The target is an NTP pyrophosphohydrolase MazG-like domain-containing protein from the Asgard group, or possibly one domain of it: MTDLETICQQIDGLIASLGGYWSKEWLIYPVMEELGEFSKELQIAEGLHPEKTTSKEKMEEEFGDLLFAVLALGRGLNVDIEQAIIKSIKKFQTRDIK

The starting binder is an antibody Fv: VH: QVQLQESGPGLVKPSETLSLTCTVSGFSVSISMWHWVRQAPGKGLEWLGVINAAGKAKYNTPFTSRLTISVDTSKNQFSLKLSSVTAADTAVYYCARLRPFAFKHWGQGTLVTVSS VL: EIVLTQSPDFQSVTPKEKVTITCRASQSSNKAVHWYQQKPDQSPKLLIKHTSTLESGIPSRFSGSGSGTDFTLTINSLEAEDAATYYCQQLNGPSATFGQGTKLEIK

The site is mostly helical. The starting heavy chain covers an aromatic patch (Trp22, Trp26, Tyr29) and an acidic cluster (Glu33, Glu34, Glu37, Glu62), while the light chain sits where a helix gives way to a loop, around Ser17, Leu18 and Gly19. Binder residues carry H: or L: for the heavy or light chain, and target residues have no prefix. Numbering is sequential along each chain and follows no antibody scheme. All structures and binding effects here are computed predictions, with no experimental measurement behind them.

## Candidate 1

H:M33R replaces a CDR-H1 methionine that rests against Trp22, Trp26, Tyr29 and Pro30. The calculation disfavors it relative to the starting design, which remains the incumbent. No reliable bound structure emerges, but a long, charged side chain is plausibly a poor match for this nonpolar patch.

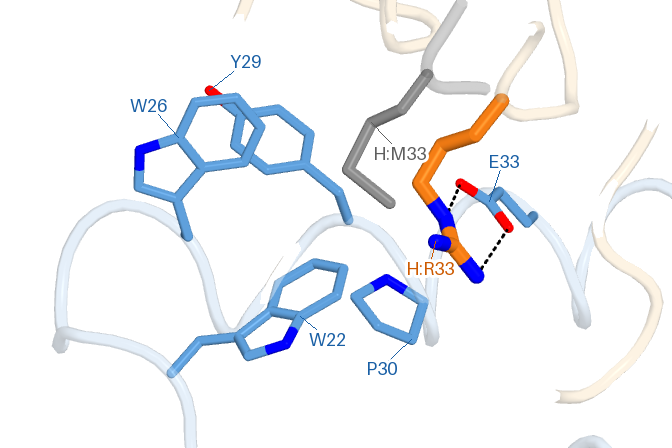
H:M33R beside Trp22, Trp26 and Tyr29, with the old side chain in gray, the new in orange and target residues in blue. The close-ups each come from a single predicted structure, whose polar contacts are dashed; the text counts only contacts that most of the models share.

## Candidate 2

In H:K58I/H:R99K, the original lysine lies against Trp26, and the arginine forms salt bridges with Glu34, Glu37 and Glu62. Predicted binding is about the same, so the incumbent stays. H:Ile58 still meets Trp26, and H:Lys99 pairs with Glu34 and Glu37, though not Glu62. The H:Gly26 backbone adds a hydrogen bond to Lys40. Retaining a positive charge among the glutamates probably keeps the change mild.

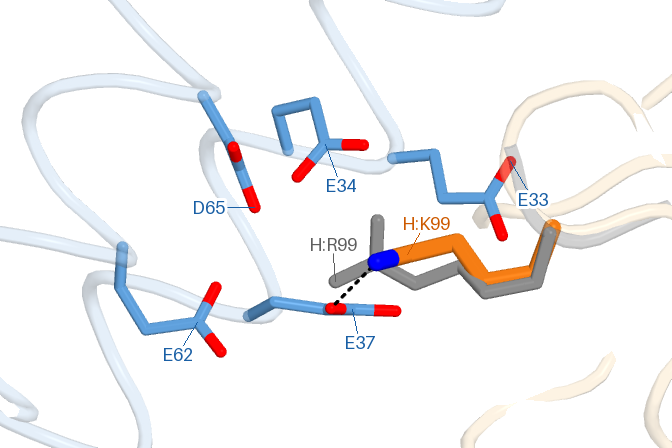
H:R99K with Glu33, Glu34, Glu37 and Glu62.

## Candidate 3

H:A54G/H:R99Y changes the same salt-bridging arginine and a CDR-H2 alanine that touches Tyr29. This candidate is expected to be a weaker binder, and its position on the target is uncertain. Losing the charge is a reasonable explanation, although removal of the alanine's methyl group may contribute.

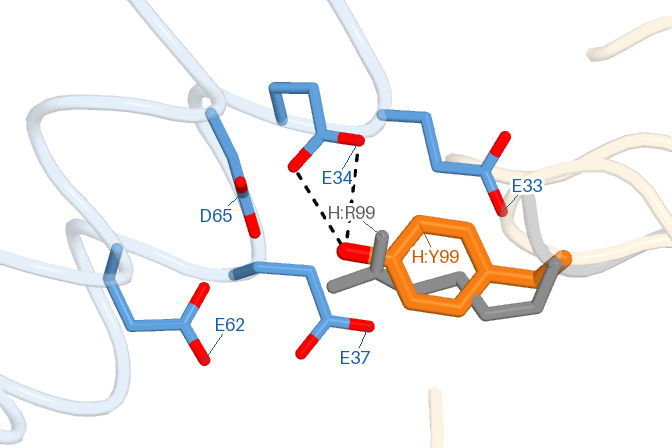
H:R99Y among Glu34, Glu37 and Glu62.

## Candidate 4

H:F27K puts lysine where a phenylalanine lies along Glu33, Gly36 and Glu37. The calculation has no clear preference, and the substitution is not kept. H:Lys27 forms a salt bridge with Glu37, while H:Ser32 loses its packing against Glu33. The new charge pair may roughly repay the lost surface contact.

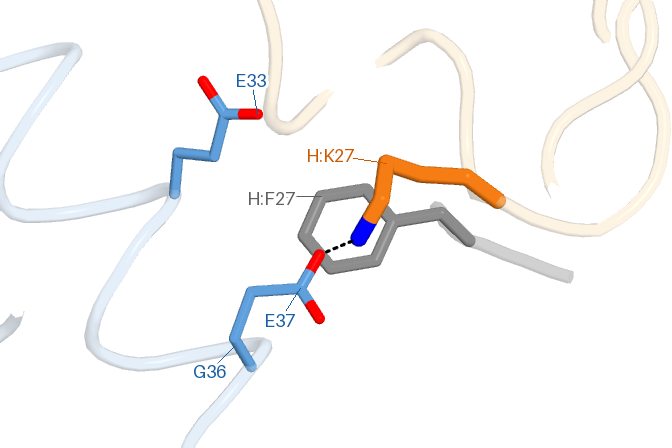
H:F27K next to Glu33, Gly36 and Glu37.

## Candidate 5

H:A54V/H:R99H/L:G93F alters the alanine on Tyr29, the arginine in the acidic cluster and a CDR-L3 glycine whose backbone hydrogen-bonds to Trp22. The combination is strongly disfavored by the calculation, which yields no dependable complex. Histidine is shorter than arginine and mostly uncharged, and the larger side chains at the other positions could crowd the target. These effects cannot be separated.

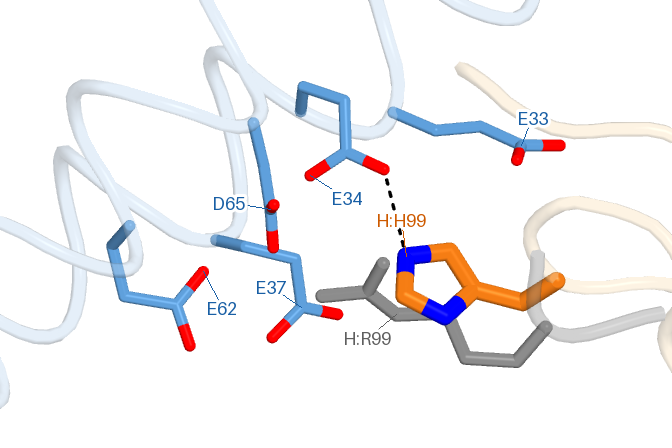
H:R99H with Glu34, Glu37 and Glu62.

## Candidate 6

H:M33F/H:A54W places rings at the methionine in the aromatic patch and the alanine beside Tyr29. A weaker binder is expected, and the starting design stands. With no trustworthy model of the contacts, crowding is only an inference: an aromatic surface may lack room for more rings despite their compatible chemistry.

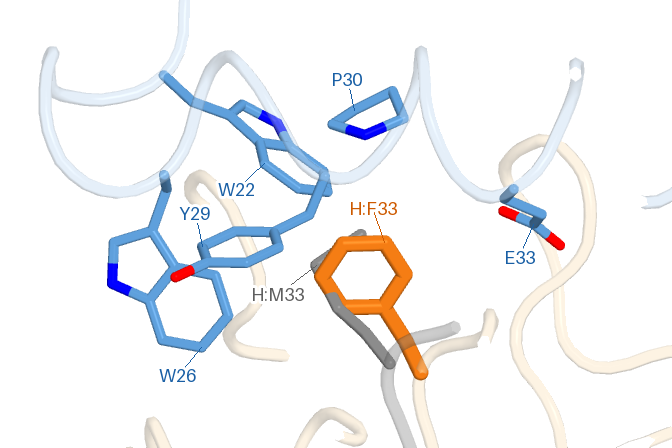
H:M33F near Trp22, Trp26, Tyr29 and Pro30.

## Candidate 7

H:P100H/L:A32V replaces a CDR-H3 proline that has no consistent target contact and a CDR-L1 alanine that shares a backbone hydrogen bond with Ser17. The calculation strongly favors the pair, and this candidate becomes the incumbent.

H:His100 hydrogen-bonds to Glu34 and Asp65, and L:Val32 settles against Ser17 and Leu18. Further hydrogen bonds link H:Gly26 to Lys40, L:Asn30 to the Leu18 backbone, and L:Lys31 to the Ser17 backbone. H:Arg99 gives up its salt bridge to Glu37, H:Lys56 its contact with Glu25, and L:Lys31 its contact with Gly19. Supplying a hydrogen-bond donor to the carboxylates, which proline cannot do, is a likely benefit, but neither substitution is tested alone.

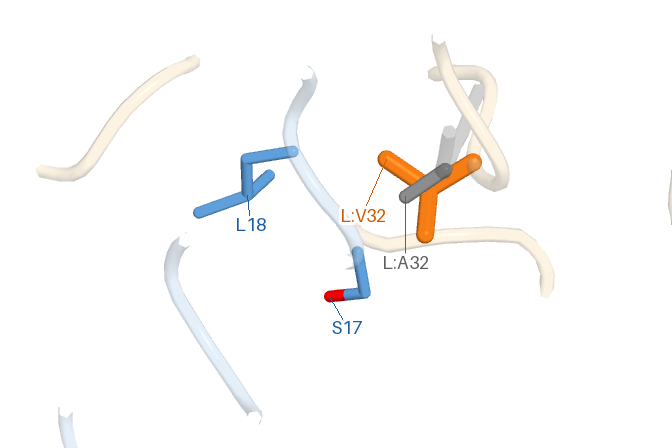
L:A32V beside Ser17 and Leu18.

## Candidate 8

H:A53G removes a CDR-H2 methyl group that contacts Tyr29 and Met32. The result is expected to be a stronger binder and is carried forward. Glycine only grazes Tyr29, but H:Ala54 trades its packing on that residue for a hydrogen bond from its own backbone. H:Ile31 now reaches Met32, and H:Lys56 returns to Glu25. The smaller, more flexible residue seems to let its neighbors sit better.

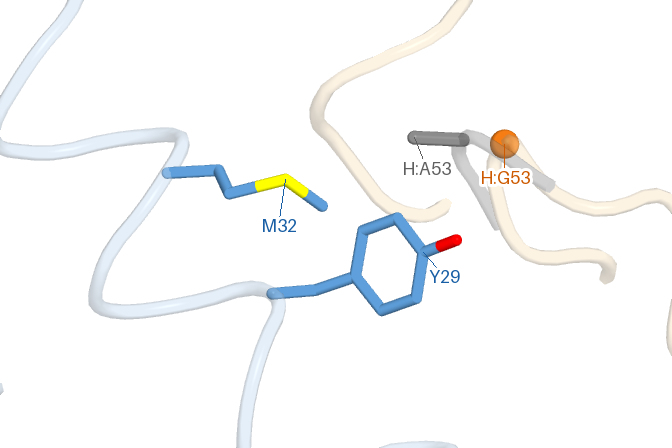
H:A53G with Tyr29 and Met32.

## Candidate 9

H:M33V/H:K56S/L:P94I changes the methionine in the aromatic patch, the lysine on Glu25 and a proline against Trp22 and Trp26. Favored by the calculation, this set becomes part of the incumbent.

H:Val33 keeps the aromatic contacts without reaching Pro30, L:Ile94 covers Trp22 and Trp26, and H:Ser56 makes only marginal contact with Trp26. Around Leu18, packing from L:Leu91 and a backbone hydrogen bond from L:Gly93 appear, while the hydrogen bonds from L:Asn30 and L:Lys31 disappear. Branched aliphatic side chains may fit the tryptophans well, though the credit belongs to the set.

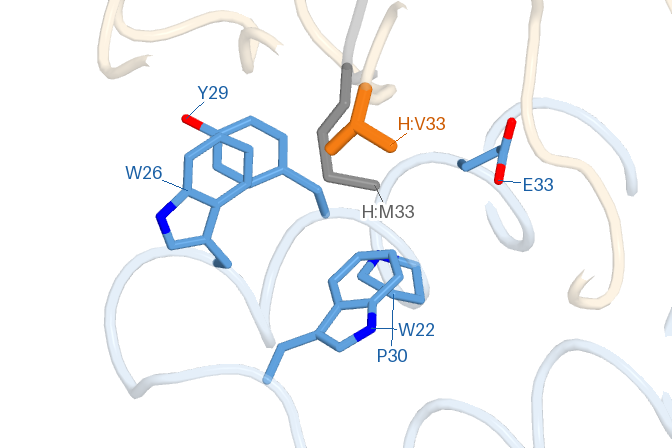
H:M33V among Trp22, Trp26, Tyr29 and Pro30.

## Candidate 10

H:S56M lengthens the serine at the fringe of Trp26. Expected binding hardly moves, and serine stays. Methionine does reach Glu25, but a flexible nonpolar chain against a charged residue probably offers little.

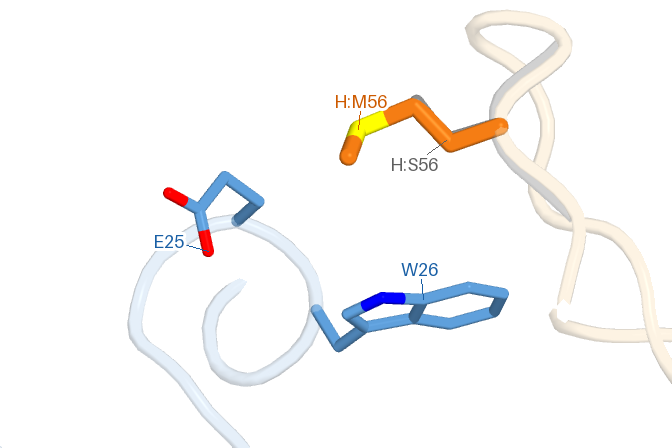
H:S56M near Glu25 and Trp26.

## Candidate 11

H:K58E reverses the charge of the lysine lying against Trp26. It is neither favored nor disfavored by the calculation and is not adopted. Glutamate maintains the contact, as isoleucine does in candidate 2, which suggests that Trp26 uses the side chain's carbon atoms regardless of charge.

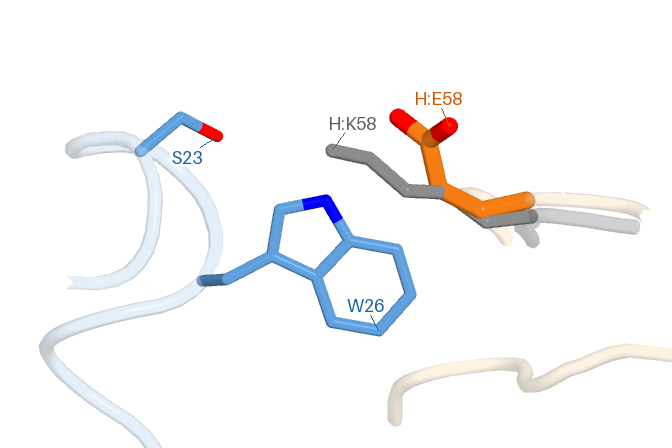
H:K58E with Ser23 and Trp26.

## Candidate 12

H:F27N/H:I31Y/H:N52W replaces the phenylalanine running from Glu33 to Lys40, the isoleucine on Met32 whose backbone bonds to Glu33, and the asparagine against Trp26 and Tyr29. This candidate is expected to be a much weaker binder.

H:Asn27 merely brushes Glu37. The new rings keep their predecessors' packing partners, but H:Val50 leaves Trp26, H:Ala54 loses its hydrogen bond to Tyr29, and H:Arg99 loses a salt bridge to Glu33. Added bulk may displace the heavy-chain loops, and asparagine at H:27 supplies neither phenylalanine's surface nor lysine's charge. New light-chain contacts with Ser17 and Leu18 apparently do not compensate.

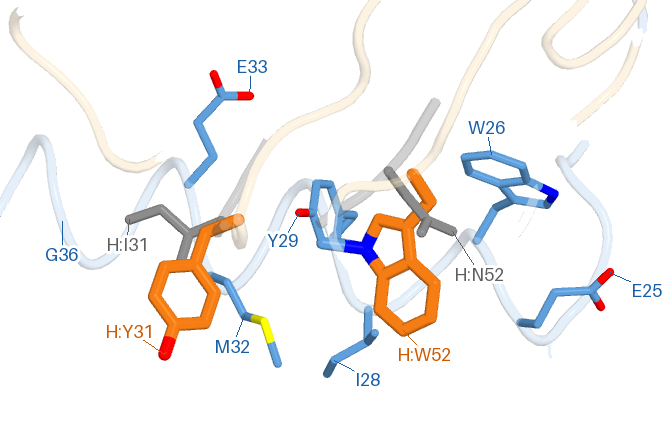
H:N52W and H:I31Y with Trp26, Tyr29, Met32 and Glu33.

## Candidate 13

H:A54F/H:R97Y changes the alanine whose backbone bonds to Tyr29 and a CDR-H3 arginine salt-bridged to Glu33 and Glu37. The calculation disfavors it. H:Phe54 keeps the hydrogen bond and adds packing on Tyr29, while H:Tyr97 touches Glu33 without any charge pairing. H:Ile31 loses its backbone bond to Glu33, and CDR-L3 contact shifts from Leu18 to Gly19. These losses probably outweigh the added ring contact.

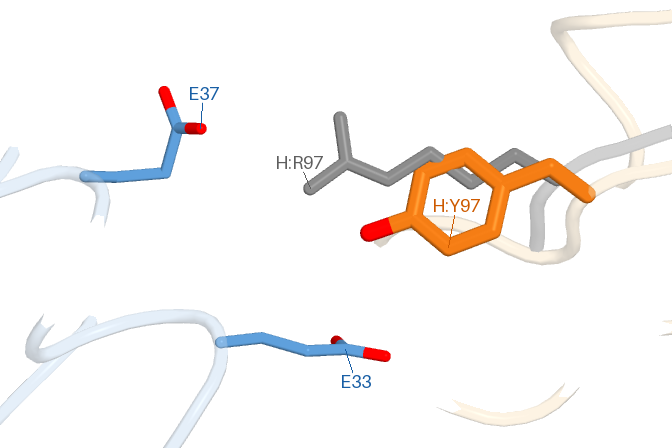
H:R97Y beside Glu33 and Glu37.

## Candidate 14

H:F101Y adds a hydroxyl to the CDR-H3 ring nestled against Ile15, Leu18 and Phe68. Predicted binding is comparable, and phenylalanine is retained. Tyrosine contacts Leu18 and Trp22, and CDR-L3 again trades Leu18 for Gly19. The ring may accommodate its polar tip by finding other, similarly useful packing.

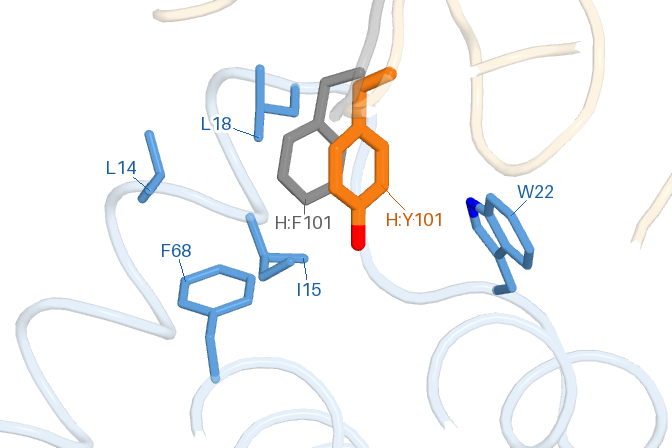
H:F101Y among Ile15, Leu18, Trp22 and Phe68.

## Candidate 15

H:S32K/H:I51S/H:R97Y replaces a serine hydrogen-bonded to Glu33, an isoleucine that scarcely reaches Trp26, and the arginine paired with Glu33 and Glu37. The expectation is a weaker binder, so the incumbent holds. H:Lys32 forms a salt bridge with Glu33, but H:Tyr97 hardly engages that residue, and H:Ser51 stays peripheral. Hydrogen bonds from H:Ile31 to Glu33 and from H:His100 to Glu34 are lost. Tyrosine at H:97, shared with candidate 13, is a suspect but is never isolated.

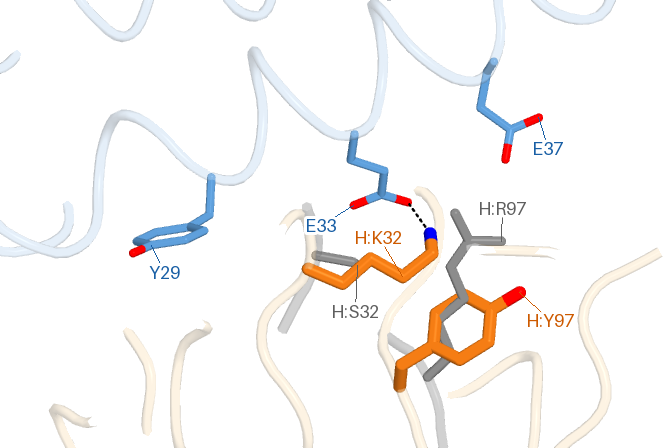
H:S32K and H:R97Y with Tyr29, Glu33 and Glu37.

## Candidate 16

H:R97H/L:V32A/L:L91S changes that same arginine, the valine on Ser17 and the leucine on Leu18. The calculation rates it about level with the incumbent, which stays. H:His97 hydrogen-bonds to Glu33, L:Ala32 preserves the backbone bond to Ser17, and L:Ser91 makes little contact. Elsewhere, H:Leu98 reaches Trp22 and L:His50 reaches Leu14, possibly offsetting the losses. A polar partner for Glu33 may therefore suffice at H:97. The tolerated return to alanine also hints that H:His100 matters more than L:Val32 in candidate 7.

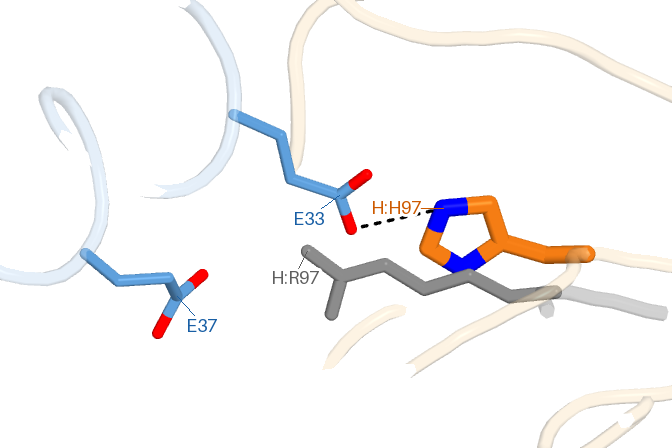
H:R97H next to Glu33 and Glu37.

## Candidate 17

H:I51T substitutes the isoleucine at the edge of Trp26. No appreciable change in binding is expected, and it is not kept. Threonine is just as peripheral, which probably explains the indifference.

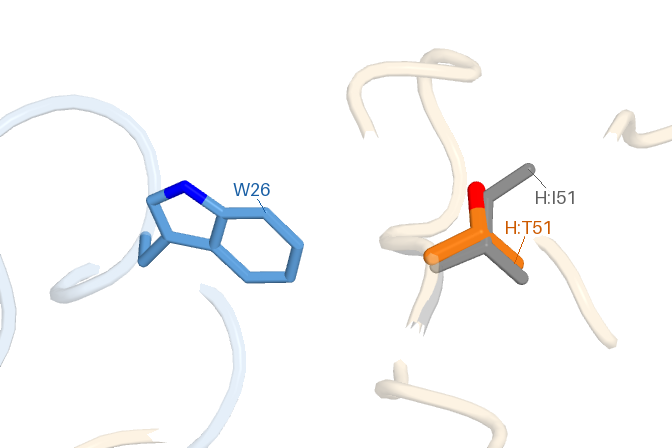
H:I51T near Trp26.

## The resulting design

Candidate 9 is the best overall and is expected to be a much stronger binder than the start. It carries H:M33V/H:A53G/H:K56S/H:P100H/L:A32V/L:P94I, and its interface is modelled with confidence.

Its sequence is: VH: QVQLQESGPGLVKPSETLSLTCTVSGFSVSISVWHWVRQAPGKGLEWLGVINGAGSAKYNTPFTSRLTISVDTSKNQFSLKLSSVTAADTAVYYCARLRHFAFKHWGQGTLVTVSS VL: EIVLTQSPDFQSVTPKEKVTITCRASQSSNKVVHWYQQKPDQSPKLLIKHTSTLESGIPSRFSGSGSGTDFTLTINSLEAEDAATYYCQQLNGISATFGQGTKLEIK

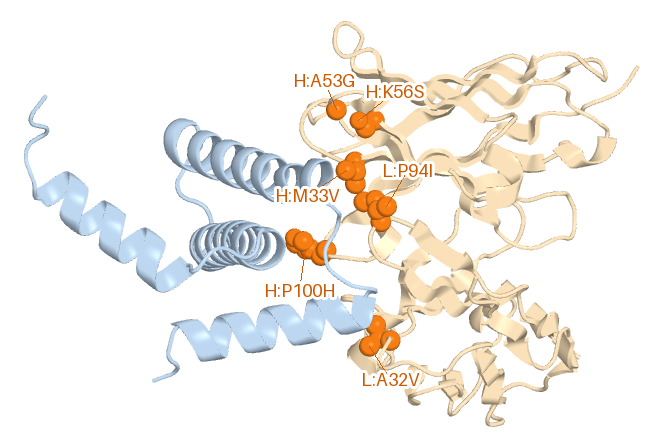
The whole final complex, with the target in pale blue, the binder in pale orange and side chains that differ from the start as orange spheres.

## What this target wants

At the acidic cluster, the predictions favor positive charges and hydrogen-bond donors: arginine or lysine at H:99, histidine at H:100 for Glu34 and Asp65, and arginine or possibly histidine at H:97. Nearby, H:27 accepts phenylalanine or lysine. Tyrosine at H:97 or H:99 and histidine at H:99 are best avoided, although each appears only in combinations.

At the aromatic patch, they favor modest size: valine at H:33, glycine at H:53 and isoleucine at L:94, with H:Asn52 and H:Ala54 left in place. Arginine at H:33 is disfavored, as is every combination that puts a ring at H:31, H:33, H:52 or H:54.

Around Ser17 and Leu18, the preferred arrangement has phenylalanine or tyrosine at H:101, supported by backbone hydrogen bonds from small residues at L:32 and L:93. Single substitutions at H:51, H:56 and H:58 leave predicted binding about the same, so those positions appear to offer latitude but little gain.